# Side-chain requirements of a nanobody directed at a DUF3168 protein

The surface covered by this nanobody lay mainly on helices of a DUF3168 domain-containing protein from Neisseriales. It combined leucines and a proline with threonines and acidic residues, and extended onto neighbouring loops.

Target sequence: MIEPTLVATFGPLVGGRVFADFAPAGTPLPFATYQQVGGRPVSFLEGAPASKKHARFQINVWSTSRQEAMTIIRLIEDLAVQVPLLGEIEGGAVALYDEAADRRGAMQDFSFWFDA

Starting nanobody: EVQLVESGGGVVQPGGSLRLSCAASGFGSIFLIDYWYRQAAGIERELIASITLGGITSYVDSVKGRFTISRDNSENTMYLQMNSLRAEDTGLYYCAKLVATFDPSRGYRLTLETVWGQGTLVTVSS

Co-folded model of the target and the binder:
Amino acid sequence: MIEPTLVATFGPLVGGRVFADFAPAGTPLPFATYQQVGGRPVSFLEGAPASKKHARFQINVWSTSRQEAMTIIRLIEDLAVQVPLLGEIEGGAVALYDEAADRRGAMQDFSFWFDA
Amino acid sequence: EVQLVESGGGVVQPGGSLRLSCAASGFGSIFLIDYWYRQAAGIERELIASITLGGITSYVDSVKGRFTISRDNSENTMYLQMNSLRAEDTGLYYCAKLVATFDPSRGYRLTLETVWGQGTLVTVSS
Repeated sequence: MIEPTLVATFGPLVGGRVFADFAPAGTPLPFATYQQVGGRPVSFLEGAPASKKHARFQINVWSTSRQEAMTIIRLIEDLAVQVPLLGEIEGGAVALYDEAADRRGAMQDFSFWFDA
Repeated sequence: EVQLVESGGGVVQPGGSLRLSCAASGFGSIFLIDYWYRQAAGIERELIASITLGGITSYVDSVKGRFTISRDNSENTMYLQMNSLRAEDTGLYYCAKLVATFDPSRGYRLTLETVWGQGTLVTVSS
């Protein structure tokens, strides 16, 4: 499973506050969430070894600061493409704003190969 | 390479104030979270205050309302303003920073690490 490696890799950037899908109410900022949003079956992926799986994840970072949210997602981008994740970037970061909570988000997708 | 140097420690009477400083040096690094820790004799270091890149502060209950962490990004310097000092505040105070560094010797790989200062002594006594 790739999820524990995501948490361990990105956790230091957000004080360990990395959650599947959504953060509990009252979670201090900054925090990050991850959600699997896709992936390709091995039969559609050129060069994939038979023992590997592919998944696409959406990562969201939330802060009160636009600068902090964007800095963290850019560091996540750098970490995502190096050891141990060795992932691929699936587009540029997208700025988000949550008016109700008055917080700033950054969203970006990455894909990863991992052992079945 | 990032280096941290604390200053501002000393001897002060109960009820007094001190301001600690933590100067950082190092180019090509990103400072993500700044911390103050303290260590009383025979006790493990205690995190007492932190400030994130975005300015979000956190304090342990025992210092809340008395201590204020702040940062001057233009001078790469962090501060701890300590007011209403008590005897139990006596200890060695460390600054620390969570730092992201690009390592040219490893193909500009991003490295995350906590860098520590040497500590500055605060003594609160009559």

Residues are numbered sequentially along each chain, without an antibody numbering scheme. All structures and effects on binding were inferred by computation, and none was measured. Each step made one swap in a binding loop (CDR) of the current lead, the best design up to that point.

## 1. Leucine 110 to valine

In CDR3, Leu110 lay against the target's Leu75, Asp78 and Leu79 and formed a backbone hydrogen bond with Gln82. Relative to the starting design, valine was predicted to favor complex formation strongly, and this variant became the current lead. Val110 kept all but the Leu75 contact, while the binder's Leu32 gained the target's Leu13. The shorter side chain may have let the surfaces settle closer together.

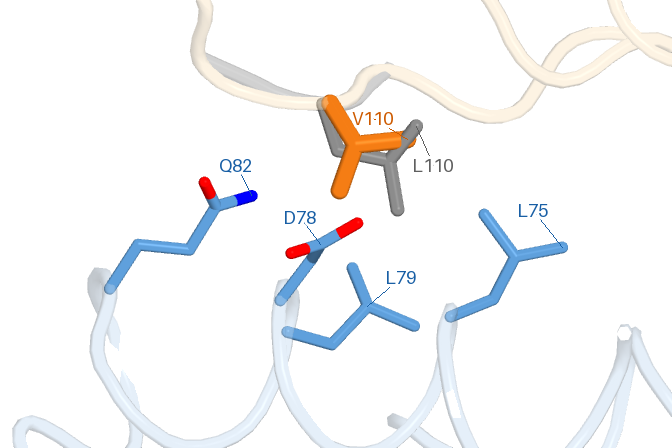
Leucine 110 (gray) to valine (orange), with the target's Leu75, Asp78, Leu79 and Gln82 in blue. Each close-up shows one of several predicted models, with close polar atoms joined by dashes; only those that persist from model to model count as bonds in the text.

## 2. Leucine 98 to serine

Leu98, also in CDR3, rested on the target's Pro12. Applied to the current lead, serine disfavored predicted binding and was dropped. Ser98 made a hydrogen bond to the Pro12 backbone, which apparently did not compensate for the lost nonpolar contact.

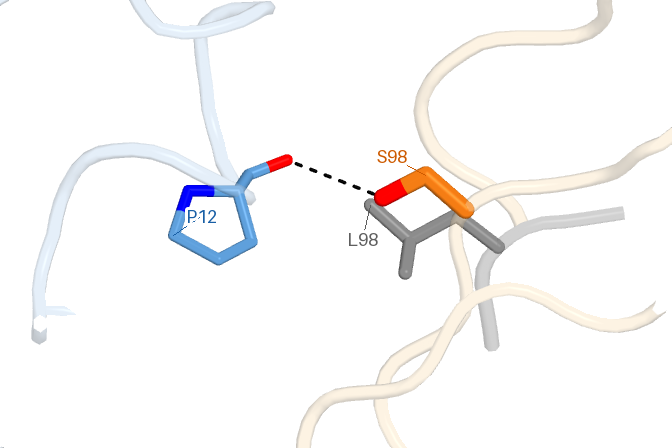
Leucine 98 to serine, beside the target's Pro12.

## 3. Leucine 98 to tryptophan

The same leucine over the target's Pro12 was next exchanged for tryptophan. Versus the current lead, this variant was expected to bind far worse, so leucine stayed. The complex could not be modelled reliably; the bulky indole ring may have exceeded the available space.

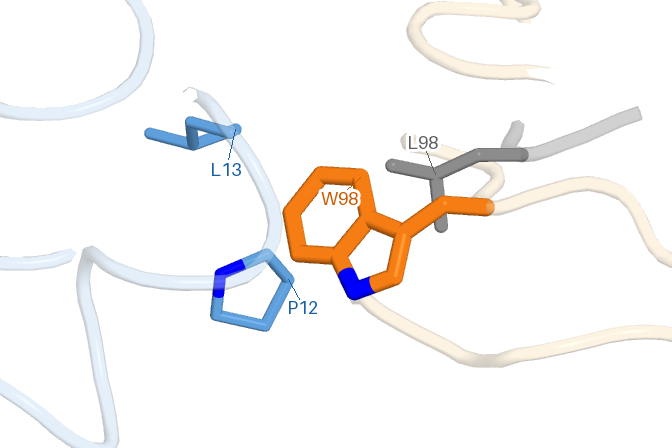
Leucine 98 to tryptophan, with the target's Pro12 and Leu13.

## 4. Valine 99 to leucine

Val99 in CDR3 had no consistent contact with the target. Taken on its own, leucine appeared to disfavor computed binding greatly and was rejected. No dependable binding geometry emerged. Target contacts did not explain this result, although the β-branched valine may have supported the loop's shape.

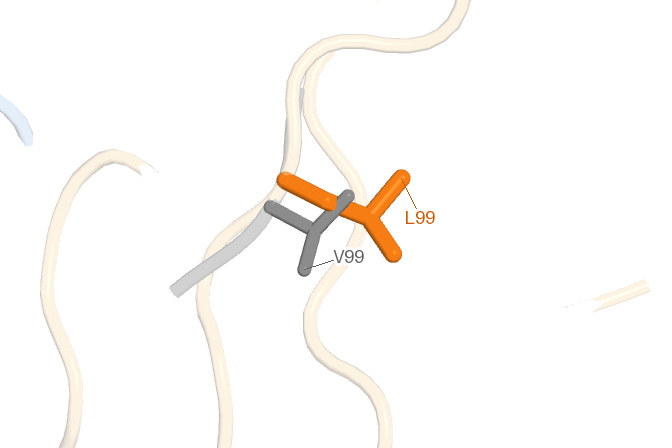
Valine 99 to leucine, with no target residue near enough to be drawn.

## 5. Glycine 54 to lysine

Gly54 in CDR2 formed a backbone hydrogen bond with the target's Glu68. When introduced into the current lead, lysine severely impaired predicted binding and was discarded. The nanobody's placement became uncertain. Lysine could in principle pair with glutamate, but the loop probably needed glycine's small size or backbone freedom.

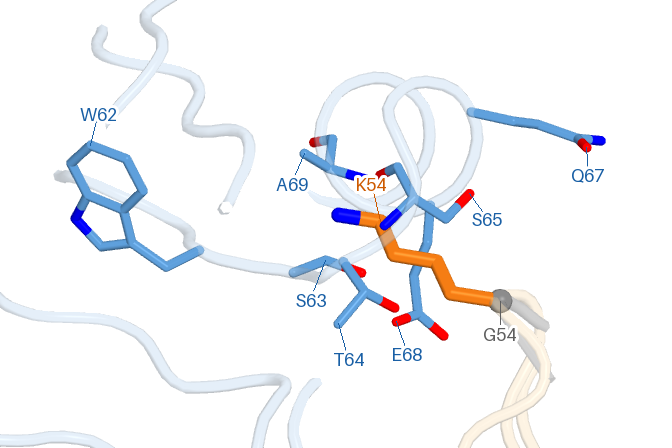
Glycine 54 to lysine, overlaid on the earlier design's pose near the target's Thr64, Ser65 and Glu68.

## 6. Leucine 112 to valine

Leu112 in CDR3 bridged the target's Leu13 and Leu79. With the swap to valine, computed affinity fell steeply, and the current lead stood. The variant had no trustworthy modelled position on the target. Valine, though also hydrophobic, was perhaps too short to reach both leucines.

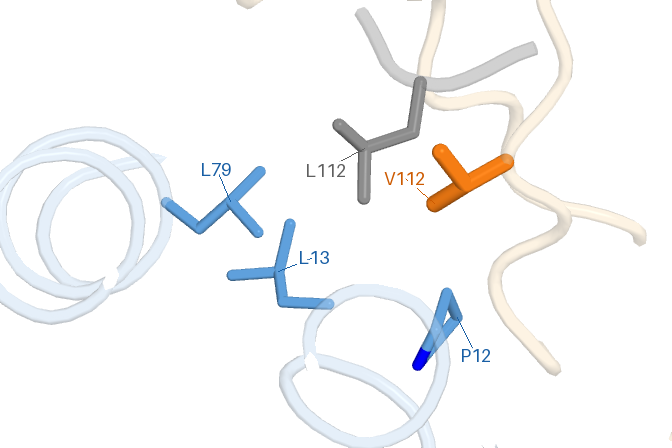
Leucine 112 to valine, with the target's Pro12, Leu13 and Leu79.

## 7. Leucine 53 to tyrosine

Leu53 in CDR2 sat against the target's Glu68 and Thr71, and its backbone hydrogen-bonded to Glu68. Relative to the current lead, tyrosine was predicted to disfavor complex formation strongly and was set aside. No convincing complex was obtained, possibly because the larger ring pushed the loop away from the glutamate.

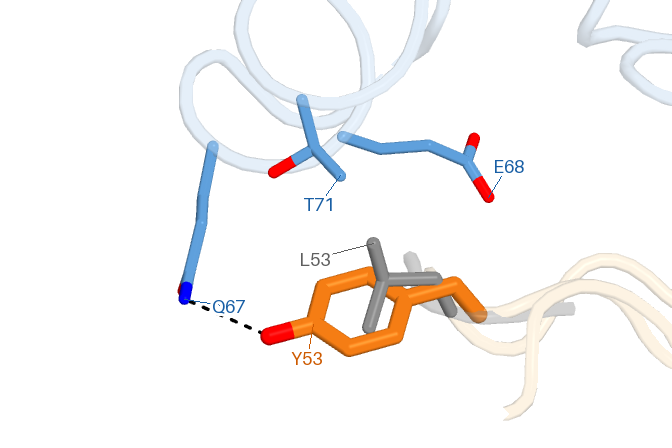
Leucine 53 to tyrosine, with the target's Gln67, Glu68 and Thr71.

## 8. Alanine 100 to arginine

Ala100 in CDR3 touched the target's Leu75. Applied to the current lead, arginine heavily disfavored modelled binding, so alanine remained. The arrangement of the partners was unresolved. A long, charged side chain presumably fitted poorly where a methyl group had met a hydrophobic surface.

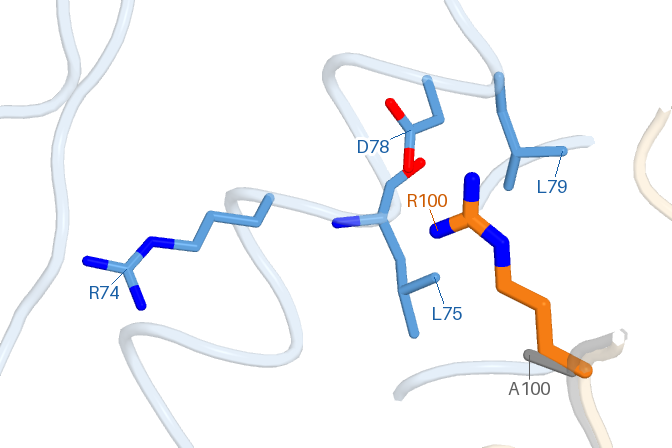
Alanine 100 to arginine, overlaid on the earlier design's pose with the target's Arg74, Leu75, Asp78 and Leu79.

## 9. Isoleucine 56 to aspartate

Ile56 in CDR2 contacted Leu29 in a target loop. Versus the current lead, the aspartate variant was expected to bind about equally well and was not adopted. Asp56 hydrogen-bonded to the target's Thr64 but lay near the like-charged Glu68. The binder's Thr52 lost its hydrogen bond to that glutamate, and Leu32 its contact with the target's Leu13. The new bond may have offset these costs.

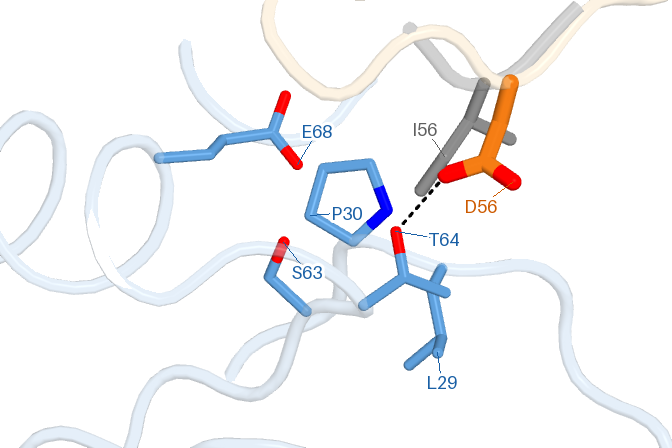
Isoleucine 56 to aspartate, near the target's Leu29, Thr64 and Glu68.

## 10. Glycine 54 to glutamine

Gly54, whose backbone engaged the target's Glu68, was this time replaced with glutamine. Taken on its own, the swap appeared to disfavor predicted binding greatly, and glycine was retained. As with lysine, the binder could not be placed with confidence, suggesting a problem of space or backbone geometry more than charge.

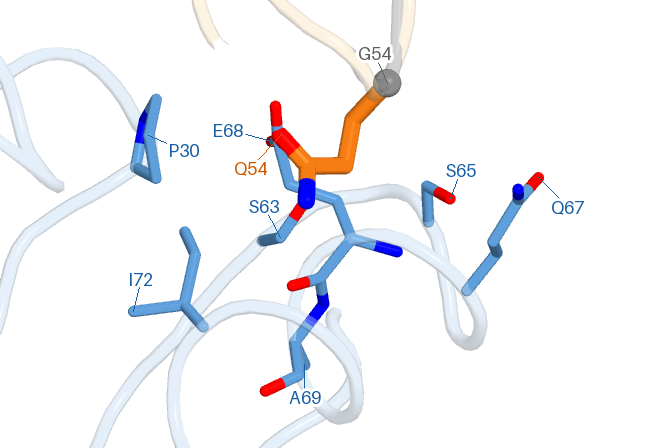
Glycine 54 to glutamine, overlaid on the earlier design's pose near the target's Pro30, Ser65 and Glu68.

## 11. Phenylalanine 102 to leucine

Phe102 in CDR3, initially against the target's Asp78, lay on Leu75 in the current lead. When introduced here, leucine sharply impaired computed binding and was rejected. Leu102 made no lasting target contact, and the binder's Leu32 parted from the target's Leu13. The aromatic ring may have helped seat the loops.

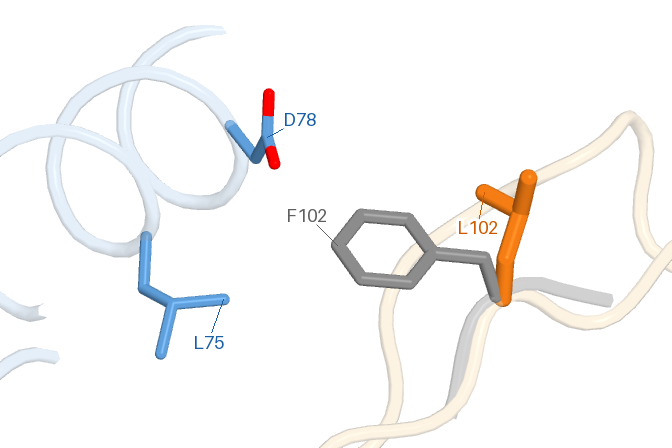
Phenylalanine 102 to leucine, with the target's Leu75 and Asp78.

## 12. Arginine 109 to leucine

Arg109 in CDR3 leaned on the target's Gln82. With leucine in its place, predicted affinity fell a long way, so arginine stayed. Leu109 still touched Gln82, although the binder's Leu32 lost the target's Leu13. These modest changes did not readily account for so large an effect.

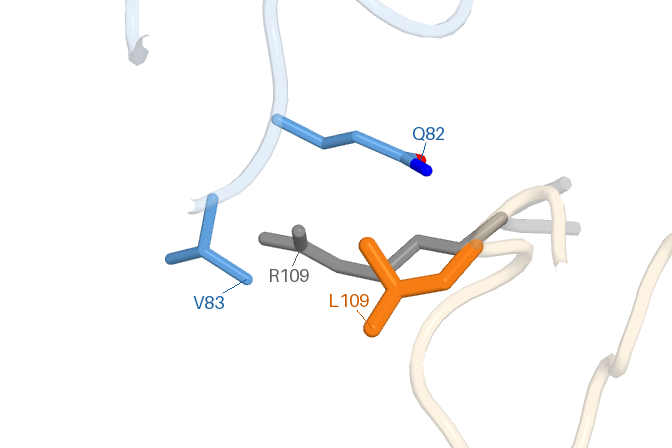
Arginine 109 to leucine, with the target's Gln82 and Val83.

## 13. Isoleucine 56 to leucine

Ile56, in contact with the target's Leu29, was exchanged for its isomer. Relative to the current lead, leucine seemed to leave modelled complex formation essentially unaffected and was not carried forward. Leu56 only grazed the target's Pro28 and Leu29, and the binder's Thr52 lost its hydrogen bond to the target's Glu68. Close packing at position 56 appeared dispensable.

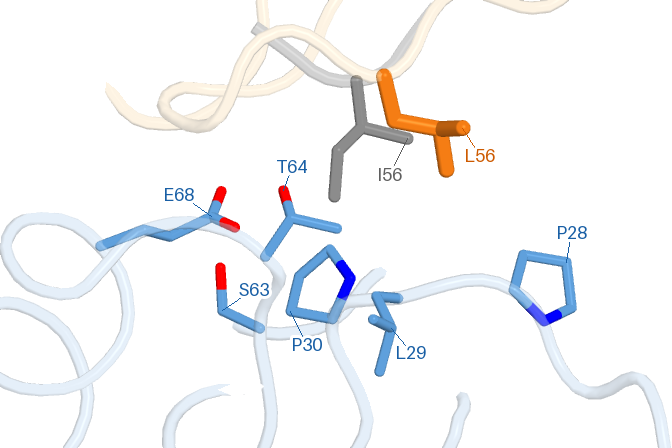
Isoleucine 56 to leucine, near the target's Pro28, Leu29 and Glu68.

## 14. Phenylalanine 102 to glutamine

Phe102, resting on the target's Leu75, was replaced with a polar residue. Applied to the current lead, glutamine disfavored predicted binding and was dropped. Gln102 scarcely reached the target's Asp78, while the binder's Leu32 and Val110 lost the target's Leu13 and Leu79, respectively. Removing the ring seemed again to loosen packing elsewhere.

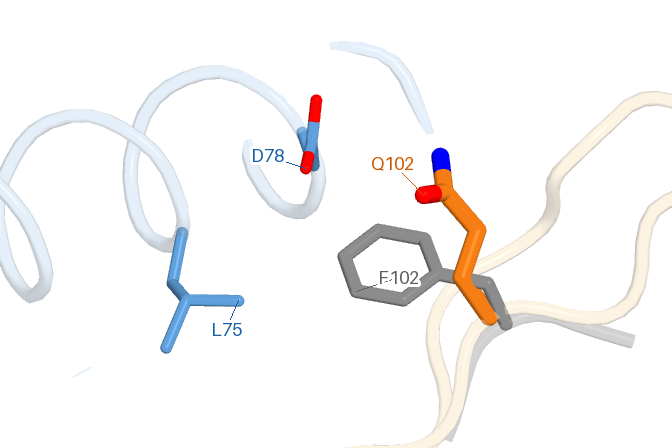
Phenylalanine 102 to glutamine, with the target's Leu75 and Asp78.

## 15. Leucine 53 to glycine

This step removed the side chain with which Leu53 met the target's Glu68 and Thr71. Versus the current lead, the variant was computed to bind far worse and was discarded. Its orientation on the target was uncertain. Together with the tyrosine result, this suggested a need for a side chain of intermediate size.

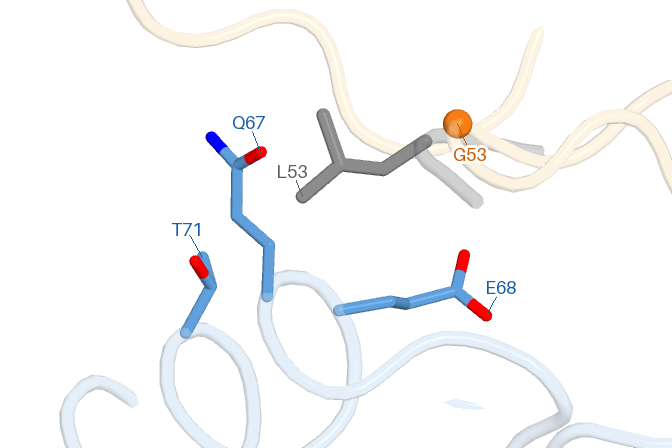
Leucine 53 to glycine, with the target's Gln67, Glu68 and Thr71.

## 16. Isoleucine 56 to methionine

Ile56, still against the target's Leu29, was swapped for unbranched methionine. Taken on its own, this appeared to favor predicted binding, and the variant became the current lead. Met56 merely brushed the target's Leu29 and Thr64, which hardly explained the gain. Its flexibility may have helped preserve the bond from the binder's Thr52 to the target's Glu68, lost with aspartate and leucine.

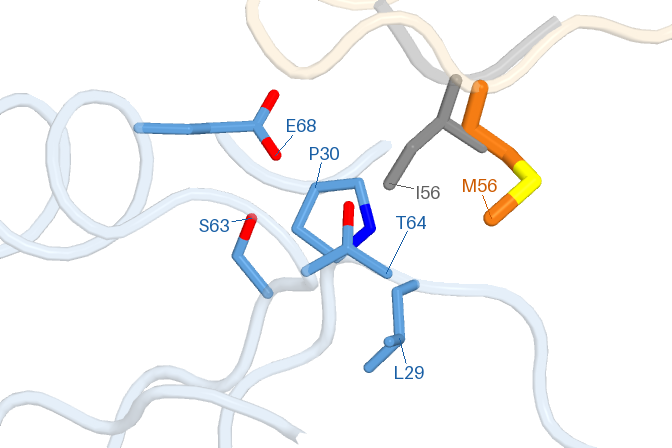
Isoleucine 56 to methionine, near the target's Leu29, Thr64 and Glu68.

## 17. Leucine 32 to isoleucine

Leu32 in CDR1 touched the target's Leu13 and Leu75. When introduced into the current lead, isoleucine improved predicted binding and was kept. Ile32 had the same partners, so the contacts alone gave no reason; its different branching may have fitted them more closely.

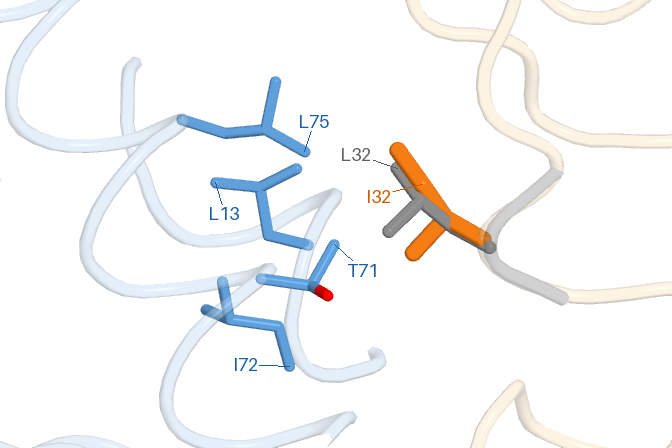
Leucine 32 to isoleucine, with the target's Leu13, Thr71, Ile72 and Leu75.

## The resulting design and the target's preferences

The best design combined leucine 110 to valine, isoleucine 56 to methionine and leucine 32 to isoleucine. It was predicted to bind far better than the starting nanobody, and its interface was modelled with confidence.

Final nanobody: EVQLVESGGGVVQPGGSLRLSCAASGFGSIFIIDYWYRQAAGIERELIASITLGGMTSYVDSVKGRFTISRDNSENTMYLQMNSLRAEDTGLYYCAKLVATFDPSRGYRVTLETVWGQGTLVTVSS

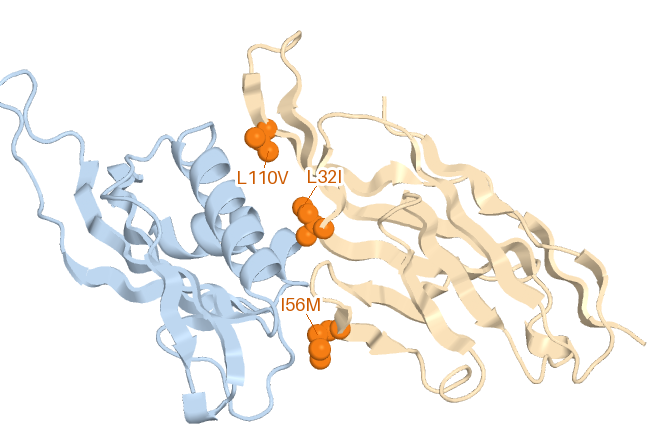
The final complex, with the target in pale blue, the binder in pale orange and the side chains that differ from the start as orange spheres.

The predictions favored closely sized aliphatic side chains over the target's helices. The binder's Ile32, Leu98, Ala100 and Leu112 covered the hydrophobic patch formed by the target's Pro12, Leu13, Leu75 and Leu79. Beside them, valine was preferred to leucine at binder position 110, where it met the target's Asp78 and kept the backbone bond to Gln82. The polar anchor was the target's Glu68, hydrogen-bonded by the binder's Thr52 and the backbones of Leu53 and Gly54. Binder position 56 was tolerant, with methionine the best residue tried.

Within the binder, the predictions argued against lysine or glutamine at 54, a large charged residue at 100, shortening at 112, and much larger or smaller residues at 53 and 98. They also favored retaining Val99, Phe102 and Arg109, although none was among the final design's firm contacts: a residue's importance could not be judged from its contacts alone.